# Antibody Fv variants against the RUNX3 Runt domain

The target is the Runt domain of human Runt-related transcription factor 3 (RUNX3): SMVDVLADHAGELVRTDSPNFLCSVLPSHWRCNKTLPVAFKVVALGDVPDGTVVTVMAGNDENYSAELRNASAVMKNQVARFNDLRFVGRSGRGKSFTLTITVFTNPTQVATYHRAIKVTVDGPREPRR

The starting Fv is: VH: QVQLVQSGAEVKKPGASVKVSCKASGYGFSWATFHWVRQAPGQGLEWMGRILPLPAFTKYAPRLQDRVTMTRDTSTSTVYMELSSLRSEDTAVYYCARELWSDDDSDYTEFYWGQGTTVTVSS VL: DVVMTQSPLSLPVTLGQPASISCKSSQSVQDDLGKNWLNWFQQRPGQSPRRLIYKASNRDSGVPDRFSGSGSGTDFTLKISRVEAEDVGVYYCMQDLHDPYTFGQGTRLEIK

Co-folded model of the target and the binder:
């Protein structure tokens, strides 16, 4: 169940607005066009056939449809693993992107990860040496 | 190193059930896919189904769907396959196999097999 | 069910010579993003199987580079560039895109 999965994986996975899908926790702030620290994943709690395409779109009120790289994956064994998903577009001062995850079953299913990630040119501050 | 250790050989009569265990050592139990595959004497490999500990998902081969149940115990890192209403045709070596994919962008993957469990069904 | 057909079923090979095994599927095992979900396994006498190749052409960790896989869609090939004595065994292809997952019949490789 969702409760058991979240309890077992606190800090790795987060709820979407859909009861059928979980996804990876993203860093709260990231540099544009930089490889994520772990692959972004979408986990299906209900049966989704292998080979089903899954896409991600990022946006907010400043940048309706941000440029992404590698924003498609295939569901395999209930997990879609995005190979080197990158956020190229910036989210805007003080703003985060909301992610829209689209799972191309018939009918198509959609899940939303609100206020997922802030993306800036410089990224988060690095600790001083 | 990941290792899969299966329970010991079983001799059963027709109509009985058998439950084979597969204990995984090492990391990644919850993110792995565990397959069960059997091999009748002198024959090829037959995929029986798979279980995903996360999110406790199972998929069975349609030929066996009415007789097979796969379960897991996360606390002991163990998966189980139970086959009911045994027939002489079910005599085989039963393998578990663990499939895991890396979280980084290397596309790294592991696929390891247990040692096999011989199940003999005879009257 | 997707039928996986291997040829040859028996493959006697002289030590040091190349070997080639064909696997054909009754349906495409290529997904909509272009990945081929075709695996090759080796089973040495008396042992559990071992994966050699995944996604048609990627060698698994620890697999010698004399093994290579190629093909797409419905037609796949496993090649061994120079057969060694330890290569004796049965080789299986398997598709893992369409449920139920299915294996080829196996190809028995022997040293002649």
């Amino acid at each position: 169940s969702m409760v058991d999965v979240l309890a077992d994986h606190a800090g790795e996975l987060v709820r979407t607005d859909s009861p059928n899908f979980l996804c990876s926790v993203l860093p709260s702030h990231w540099r544009c066009n930089k490889t994520l620290p772990v692959a972004f994943k979408v986990v299906a709690l209900g049966d989704v056939p292998d080979g089903t395409v899954v896409t991600v779109m990022a946006g907010n009120d400043e940048n309706y449809s941000a440029e992404l790289r590698n924003a498609s994956a295939v569901m395999k064994n209930q997990v879609a693993r995005f190979n080197d998903l990158r956020f190229v577009g910036r989210s805007g001062r003080g703003k985060s992107f909301t992610l829209t995850i689209t799972v191309f079953t018939n009918p198509t299913q959609v899940a939303t990860y609100h206020r997922a990630i802030k993306v800036t040119v410089d990224g988060p501050r690095e600790p001083r040496r | 190193q990941v290792q899969l250790v299966q329970s010991g050989a079983e001799v059963k009569k027709p109509g009985a059930s058998v439950k084979v265990s597969c204990k995984a050592s090492g990391y990644g139990f919850s993110w792995a896919t565990f397959h069960w595959v059997r091999q009748a004497p002198g024959q090829g490999l037959e995929w029986m189904g798979r279980i995903l500990p996360l999110p406790a998902f199972t998929k069975y081969a349609p030929r066996l769907q009415d007789r097979v149940t796969m379960t897991r115990d996360t606390s002991t890192s163990t998966v189980y396959m139970e086959l009911s209403s045994l027939r002489s045709e079910d005599t085989a070596v039963y393998y578990c196999a663990r499939e895991l994919w890396s979280d980084d962008d290397s596309d790294y993957t592991e696929f390891y097999w247990g040692q096999g469990t011989t199940v003999t069904v005879s009257s | 069910d997707v039928v996986m057909t291997q040829s040859p079923l028996s493959l006697p090979v002289t030590l040091g010579q190349p070997a080639s095994i064909s696997c054909k599927s009754s349906q495409s095992v290529q997904d909509d993003l272009g990945k081929n979900w075709l695996n090759w396994f080796q089973q040495r006498p008396g042992q559990s199987p071992r994966r050699l190749i995944y996604k048609a052409s990627n060698r698994d960790s620890g697999v010698p580079d004399r093994f290579s896989g190629s093909g797409s869609g419905t037609d796949f090939t496993l090649k061994i560039s120079r057969v060694e004595a330890e290569d004796v065994g049965v080789y299986y292809c398997m598709q893992d895109l369409h449920d139920p997952y299915t294996f080829g019949q196996g190809t028995r490789l022997e040293i002649k």

Numbering is sequential along each chain. Binder residues carry VH or VL, and residues without a prefix belong to the target. All structures and binding effects here, however plausible, are predictions rather than measurements.

CDR-H1 and CDR-H2 cover a largely nonpolar patch formed by V5, H9, L13, V43, L45 and V79. Both chains meet the target's K76–Q78 turn and nearby D50. CDR-L1 lies along the S72–V74 strand, while the acidic CDR-H3 reaches A39, K41, R81 and D84. Each variant is compared with the parent sequence, meaning the best design so far.

## VH D105P

VH D105P, applied to the starting Fv, yields a far looser predicted binder. The aspartate sits near D84, so removing its charge might relieve repulsion, yet the variant has no reliable bound pose. Proline may force this loop into an unsuitable shape. The edit is dropped.

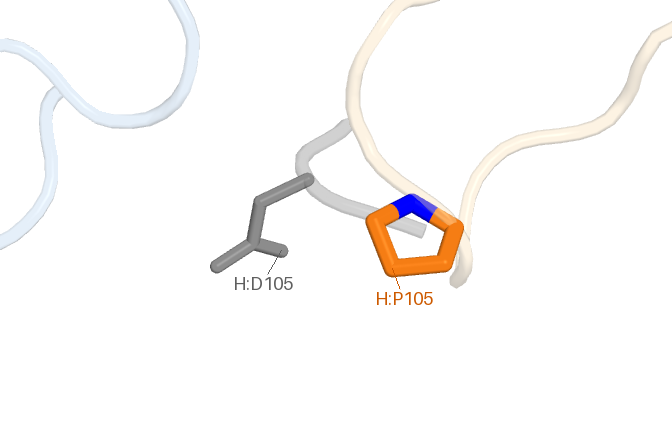
VH D105P, with the old binder overlaid on the new pose, shows the old side chain in gray and the new in orange; target residues, blue in close-ups, are too distant to appear. In every panel, a dashed line is a polar contact in that particular model; only those that persist from model to model count as bonds in the text.

## VH L52F and VL H98Y

With VH L52F and VL H98Y, the Fv is predicted to grip the target about as well as before. Phenylalanine rests against N77 and Q78 just as leucine does, and neither residue at VL 98 makes a lasting contact. CDR-H3 gains hydrogen bonds while some packing on the nonpolar patch disappears. Neither edit is kept.

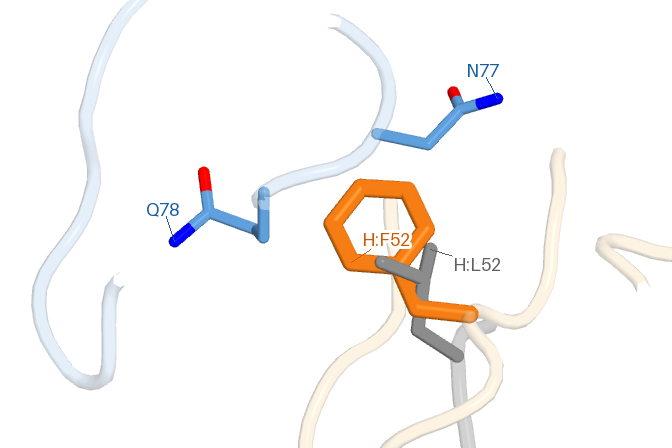
VH L52F is shown with target N77 and Q78.

## VL L97R

Predicted binding after VL L97R is essentially unchanged. Leucine only grazes D50 and G51, whereas arginine hydrogen-bonds to the D50 backbone. The cost of ordering a long side chain, or the loss of VH L54 packing on V5 and H9, may offset that bond. The parent sequence stands.

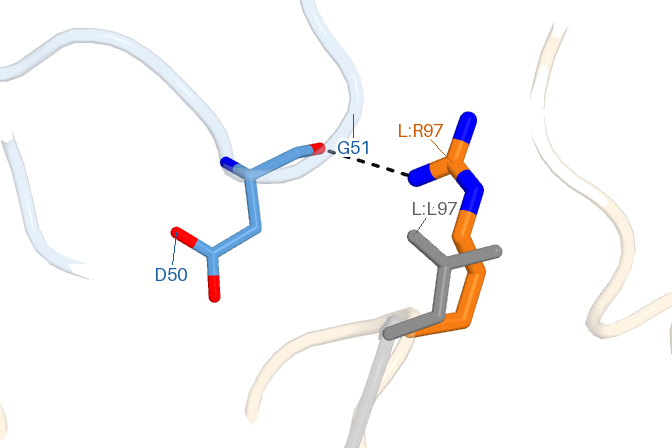
VL L97R is shown with target D50 and G51.

## VH S106G

With VH S106G applied, binding is expected to weaken. Neither residue holds a steady target contact, so there is no direct explanation at this position. Extra loop flexibility is one possibility, and VH W31 and VH L54 also lose their packing on H9. Serine stays.

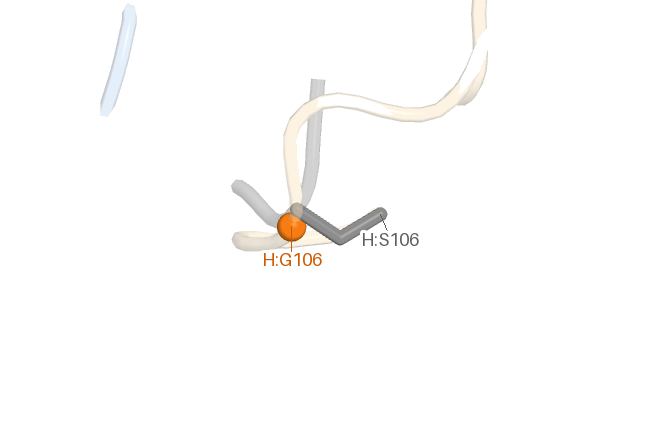
VH S106G is shown with no target residue in drawing range.

## VH W31F

VH W31F seems to hurt modelled binding. Tryptophan spans H9, L13, K41, V43 and V79, while phenylalanine reaches only H9. The patch appears to need the breadth of the indole, which a smaller aromatic ring cannot supply. Tryptophan is retained.

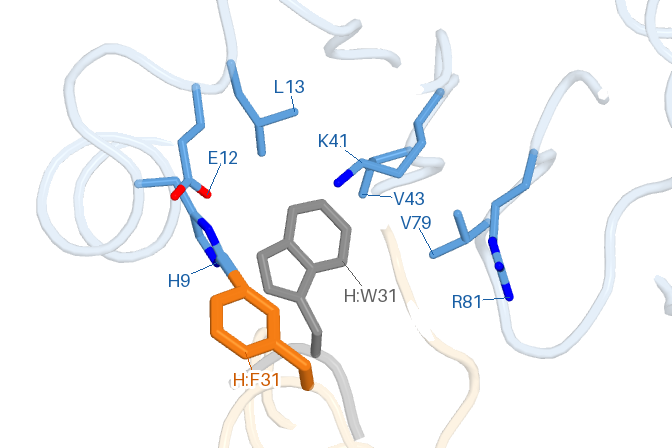
VH W31F is shown with target H9, E12, L13, K41, V43, V79 and R81.

## VL Y101N

VL Y101N yields a much looser binder in the prediction. Tyrosine hydrogen-bonds to D50, K76 and N77, and without it no convincing complex emerges. Asparagine can also form hydrogen bonds, but is probably too short to reach these partners. The edit is set aside.

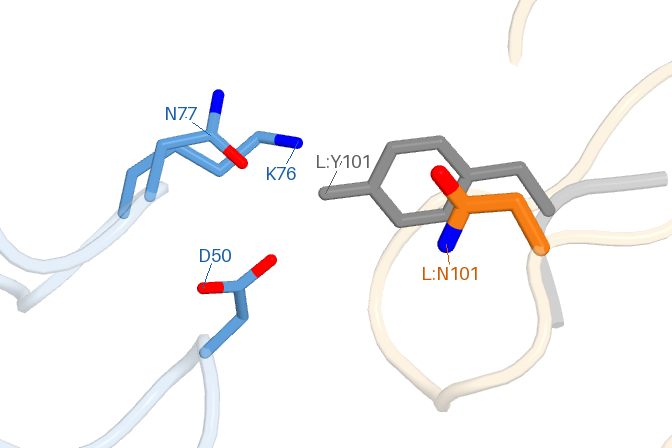
VL Y101N is shown with target D50, K76 and N77.

## VH S30E

With VH S30E, the modelled Fv grips the target less well. Glutamate packs against H9, which serine merely brushes, but VH L54 loses its contacts with V5 and H9. Adding negative charge near D8 may also carry a cost. The parent sequence keeps serine.

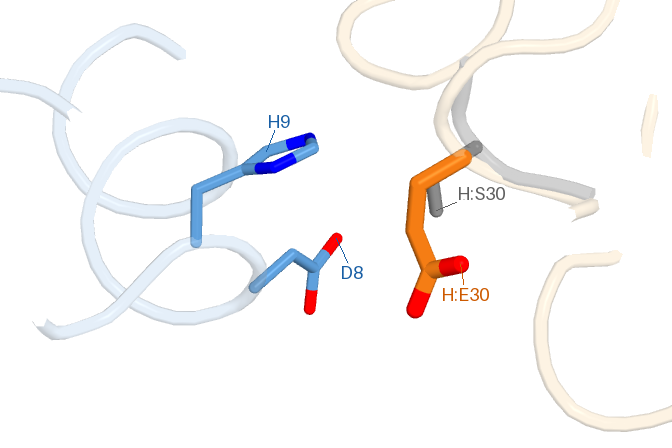
VH S30E is shown with target D8 and H9.

## VH R50T

Computed binding after VH R50T is about the same. Arginine forms a salt bridge with D50 and a hydrogen bond to N77, whereas threonine hardly reaches N77. The pose shifts, bringing VH L54 onto L13 and VH P55 onto V43 and V79, which may compensate. The edit is not carried forward.

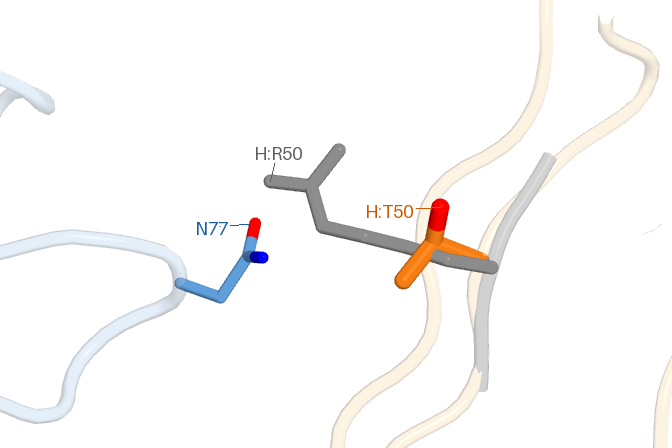
VH R50T is shown with target N77, the old binder overlaid on the new pose.

## VH K59N

With VH K59N applied, predicted binding is maintained. The salt bridge to D47 disappears, and asparagine finds no stable partner. That ion pair may be worth little in competition with water, or new VH D105 contacts with N83 and D84 may balance its loss. Lysine stays.

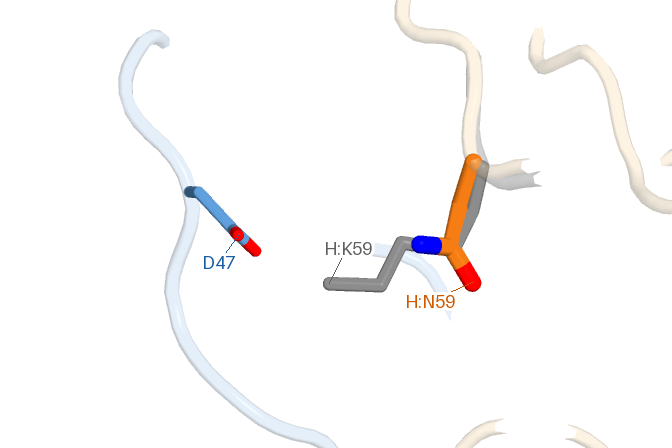
VH K59N is shown with target D47.

## VH L54Q

VH L54Q seems to hurt predicted binding severely. Leucine lies against V5, H9 and V43, while the glutamine variant cannot be placed with confidence. A polar amide is probably a poor match for this mostly hydrophobic surface. The edit is dropped.

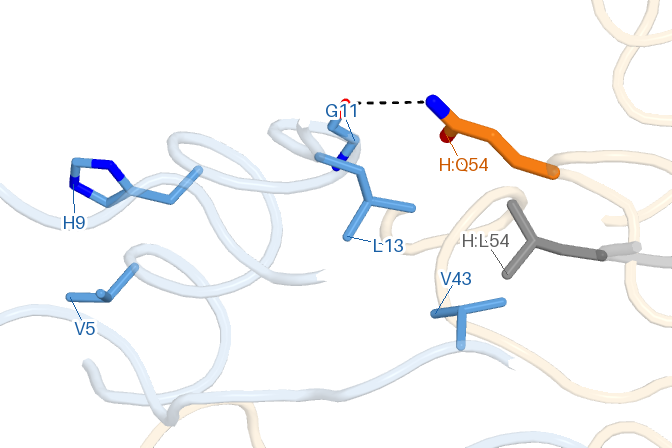
VH L54Q is shown with target V5, H9, G11, L13 and V43.

## VH R50N and VH E99H

VH R50N and VH E99H together yield a far looser predicted binder, with no dependable pose. The arginine's bonds to D50 and N77 are removed, along with a glutamate at the edge of K76 and N77. Tolerance of VH R50T suggests that losing arginine is not the whole cause, but neither edit is isolated here. Both are discarded.

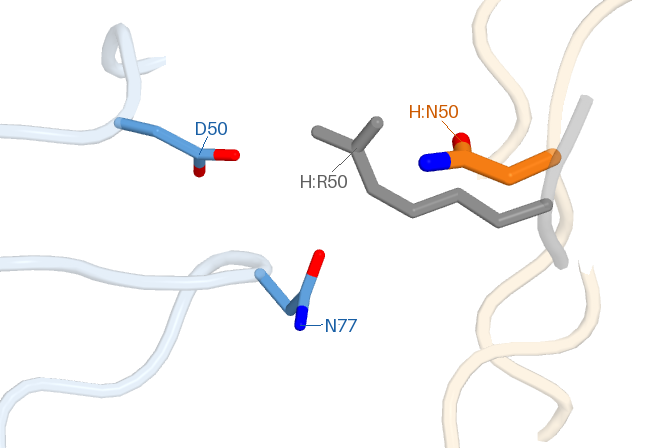
VH R50N is shown with target D50 and N77.

## VL L33Y

With VL L33Y, the computed grip on the target is far worse. Leucine fits against S72, A73 and V74, where a larger, rigid ring may lack room. The variant's placement is too uncertain for its new neighbours to count as contacts. Leucine is retained.

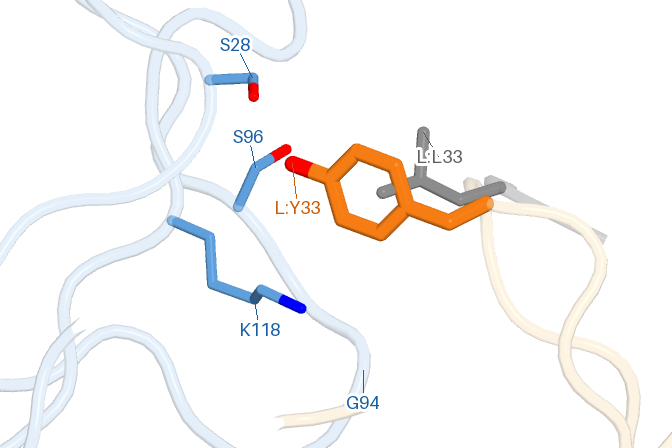
VL L33Y is shown with target S28, G94, S96 and K118, the old binder overlaid on the new pose.

## VH L52H

Predicted binding after VH L52H is sharply reduced, and no settled pose replaces leucine's packing on N77 and Q78. Phenylalanine is accommodated here alongside VL H98Y, so histidine's polarity is a likelier problem than its size. The parent sequence stands.

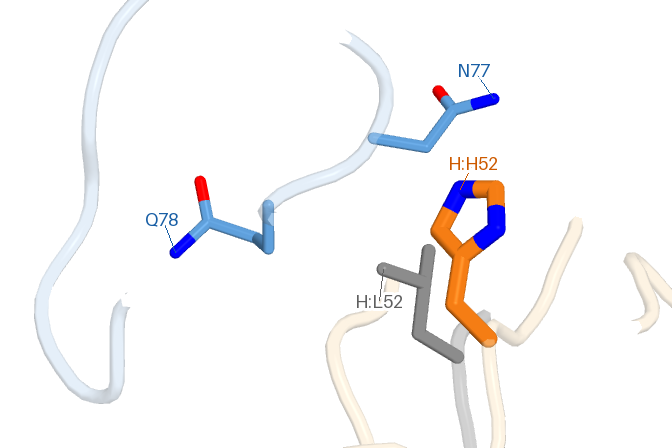
VH L52H is shown with target N77 and Q78.

## VH D104G and VH D105P

With VH D104G and VH D105P applied, binding is expected to strengthen. Before the edits, VH D104 has no steady partner and VH D105 sits near the like-charged D84. Now the glycine backbone hydrogen-bonds to R81, while proline packs against D84 and makes a backbone hydrogen bond to N83.

Proline alone is strongly unfavorable, so the adjacent glycine may supply the backbone freedom needed to accommodate it. VH D104G is not tested alone, and the gain belongs to the pair. This variant becomes the parent sequence.

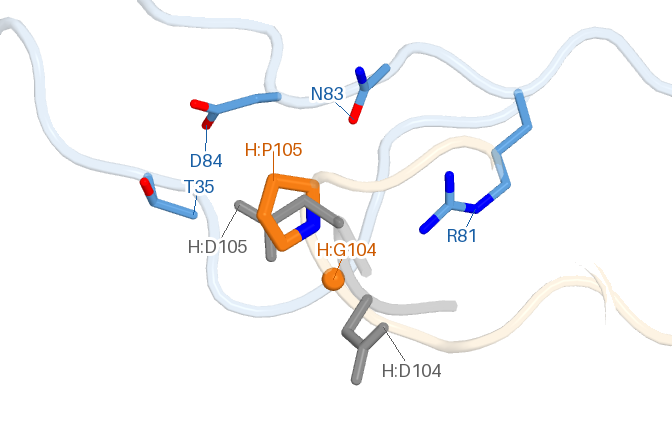
VH D104G and VH D105P are shown with target T35, R81, N83 and D84.

## VH S106Q

VH S106Q seems to do great harm to modelled binding. In the new parent sequence, the serine backbone hydrogen-bonds to R81 and N83. Glutamine leaves no trustworthy pose, perhaps because its longer side chain disrupts the loop shape behind those bonds. It is not kept.

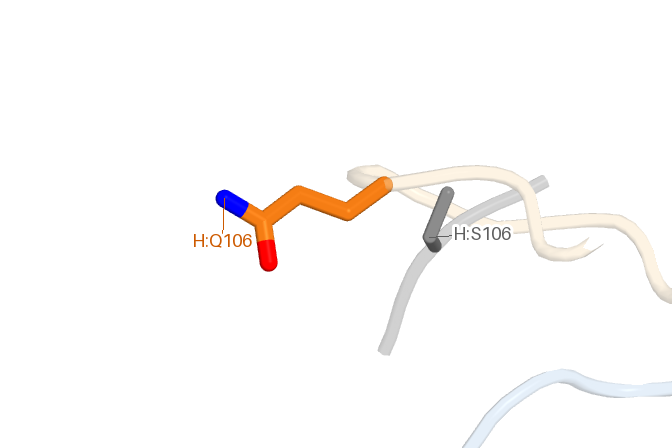
VH S106Q is shown with the old binder overlaid on the new pose and no target residue in range.

## VH S106G beside VH G104 and VH P105

VH S106G, applied to this parent sequence, yields a slightly tighter predicted binder. The backbone bonds to R81 and N83 persist, and glycine may adopt the required geometry more easily. The same edit is unfavorable in the starting loop, where those bonds are absent, so its value appears to depend on its neighbours. This time it is carried forward.

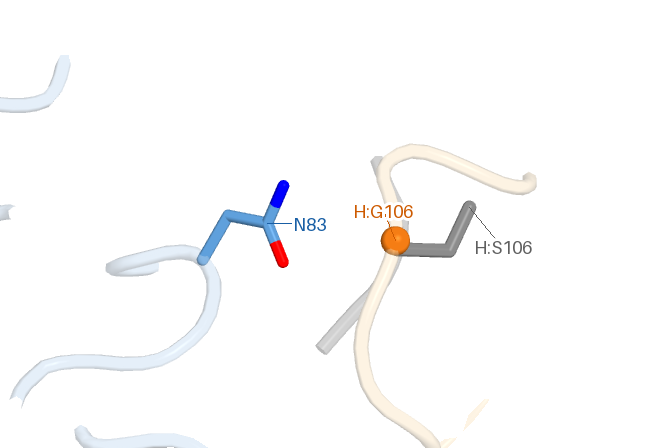
VH S106G is shown with target N83.

## VH L54V

With VH L54V, the modelled Fv grips the target far worse. In the parent sequence, leucine rests on V5, V43 and L45, while the valine variant finds no reliable way to sit on the target. Valine is nonpolar but shorter and branched closer to the backbone. Together with VH L54Q, this suggests that the position needs both hydrophobicity and leucine's reach. Leucine stays.

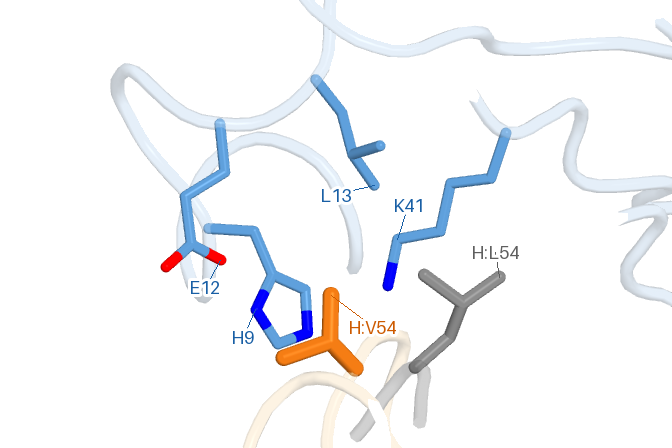
VH L54V is shown with target H9, E12, L13 and K41, the old binder overlaid on the new pose.

## VL D32P

Predicted binding after VL D32P is improved. Aspartate scarcely meets V53, whereas proline packs against it. A nonpolar ring suits valine and may also steady CDR-L1. Elsewhere, VH P55 gains contact with L45 and VH D103 with V38, and VH S102 forms a hydrogen bond to R81 as VH W101 loses its packing there. The edit is kept.

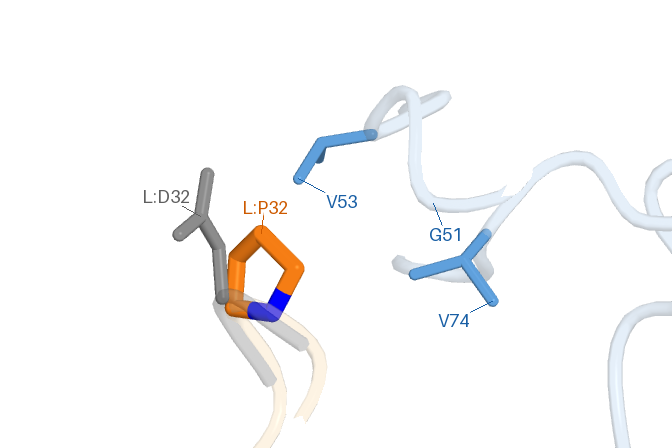
VL D32P is shown with target G51, V53 and V74.

## The final design and what the target favors

The best variant combines VH D104G, VH D105P, VH S106G and VL D32P. It is predicted to bind far better than the starting Fv, and its interface is modelled with confidence.

Its sequence is: VH: QVQLVQSGAEVKKPGASVKVSCKASGYGFSWATFHWVRQAPGQGLEWMGRILPLPAFTKYAPRLQDRVTMTRDTSTSTVYMELSSLRSEDTAVYYCARELWSDGPGDYTEFYWGQGTTVTVSS VL: DVVMTQSPLSLPVTLGQPASISCKSSQSVQDPLGKNWLNWFQQRPGQSPRRLIYKASNRDSGVPDRFSGSGSGTDFTLKISRVEAEDVGVYYCMQDLHDPYTFGQGTRLEIK

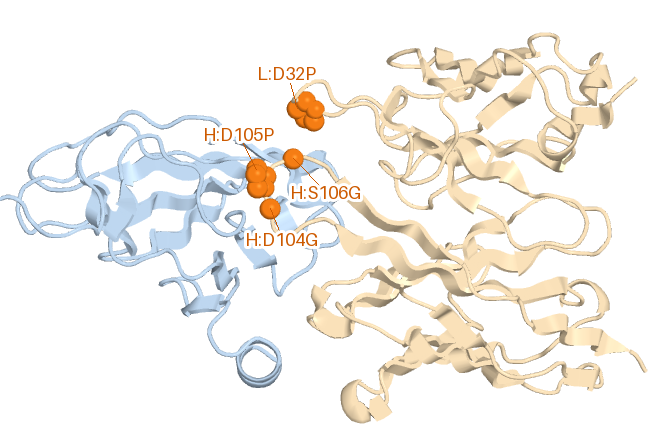
The final complex is shown with the target in pale blue, the binder in pale orange and the side chains that differ from the start as orange spheres.

The predictions favor a broad tryptophan at VH 31 and a leucine at VH 54 on the nonpolar patch, a hydrophobic side chain at VH 52 against N77 and Q78, and leucine at VL 33 along S72–V74. At VL 101 they favor a tyrosine that reaches D50, K76 and N77. Gly-Pro-Gly at VH 104–106 presents its backbone to R81 and N83, and proline at VL 32 covers V53. The salt bridges from VH R50 and VH K59 each appear dispensable.

They disfavor smaller side chains at VH 31, VH 54 and VL 101, polar ones at VH 52 and VH 54, added bulk at VL 33 and VH 106, and glutamate at VH 30. Neither VH D105P nor VH S106G is favored alone in the starting loop, so the CDR-H3 edits are best carried together.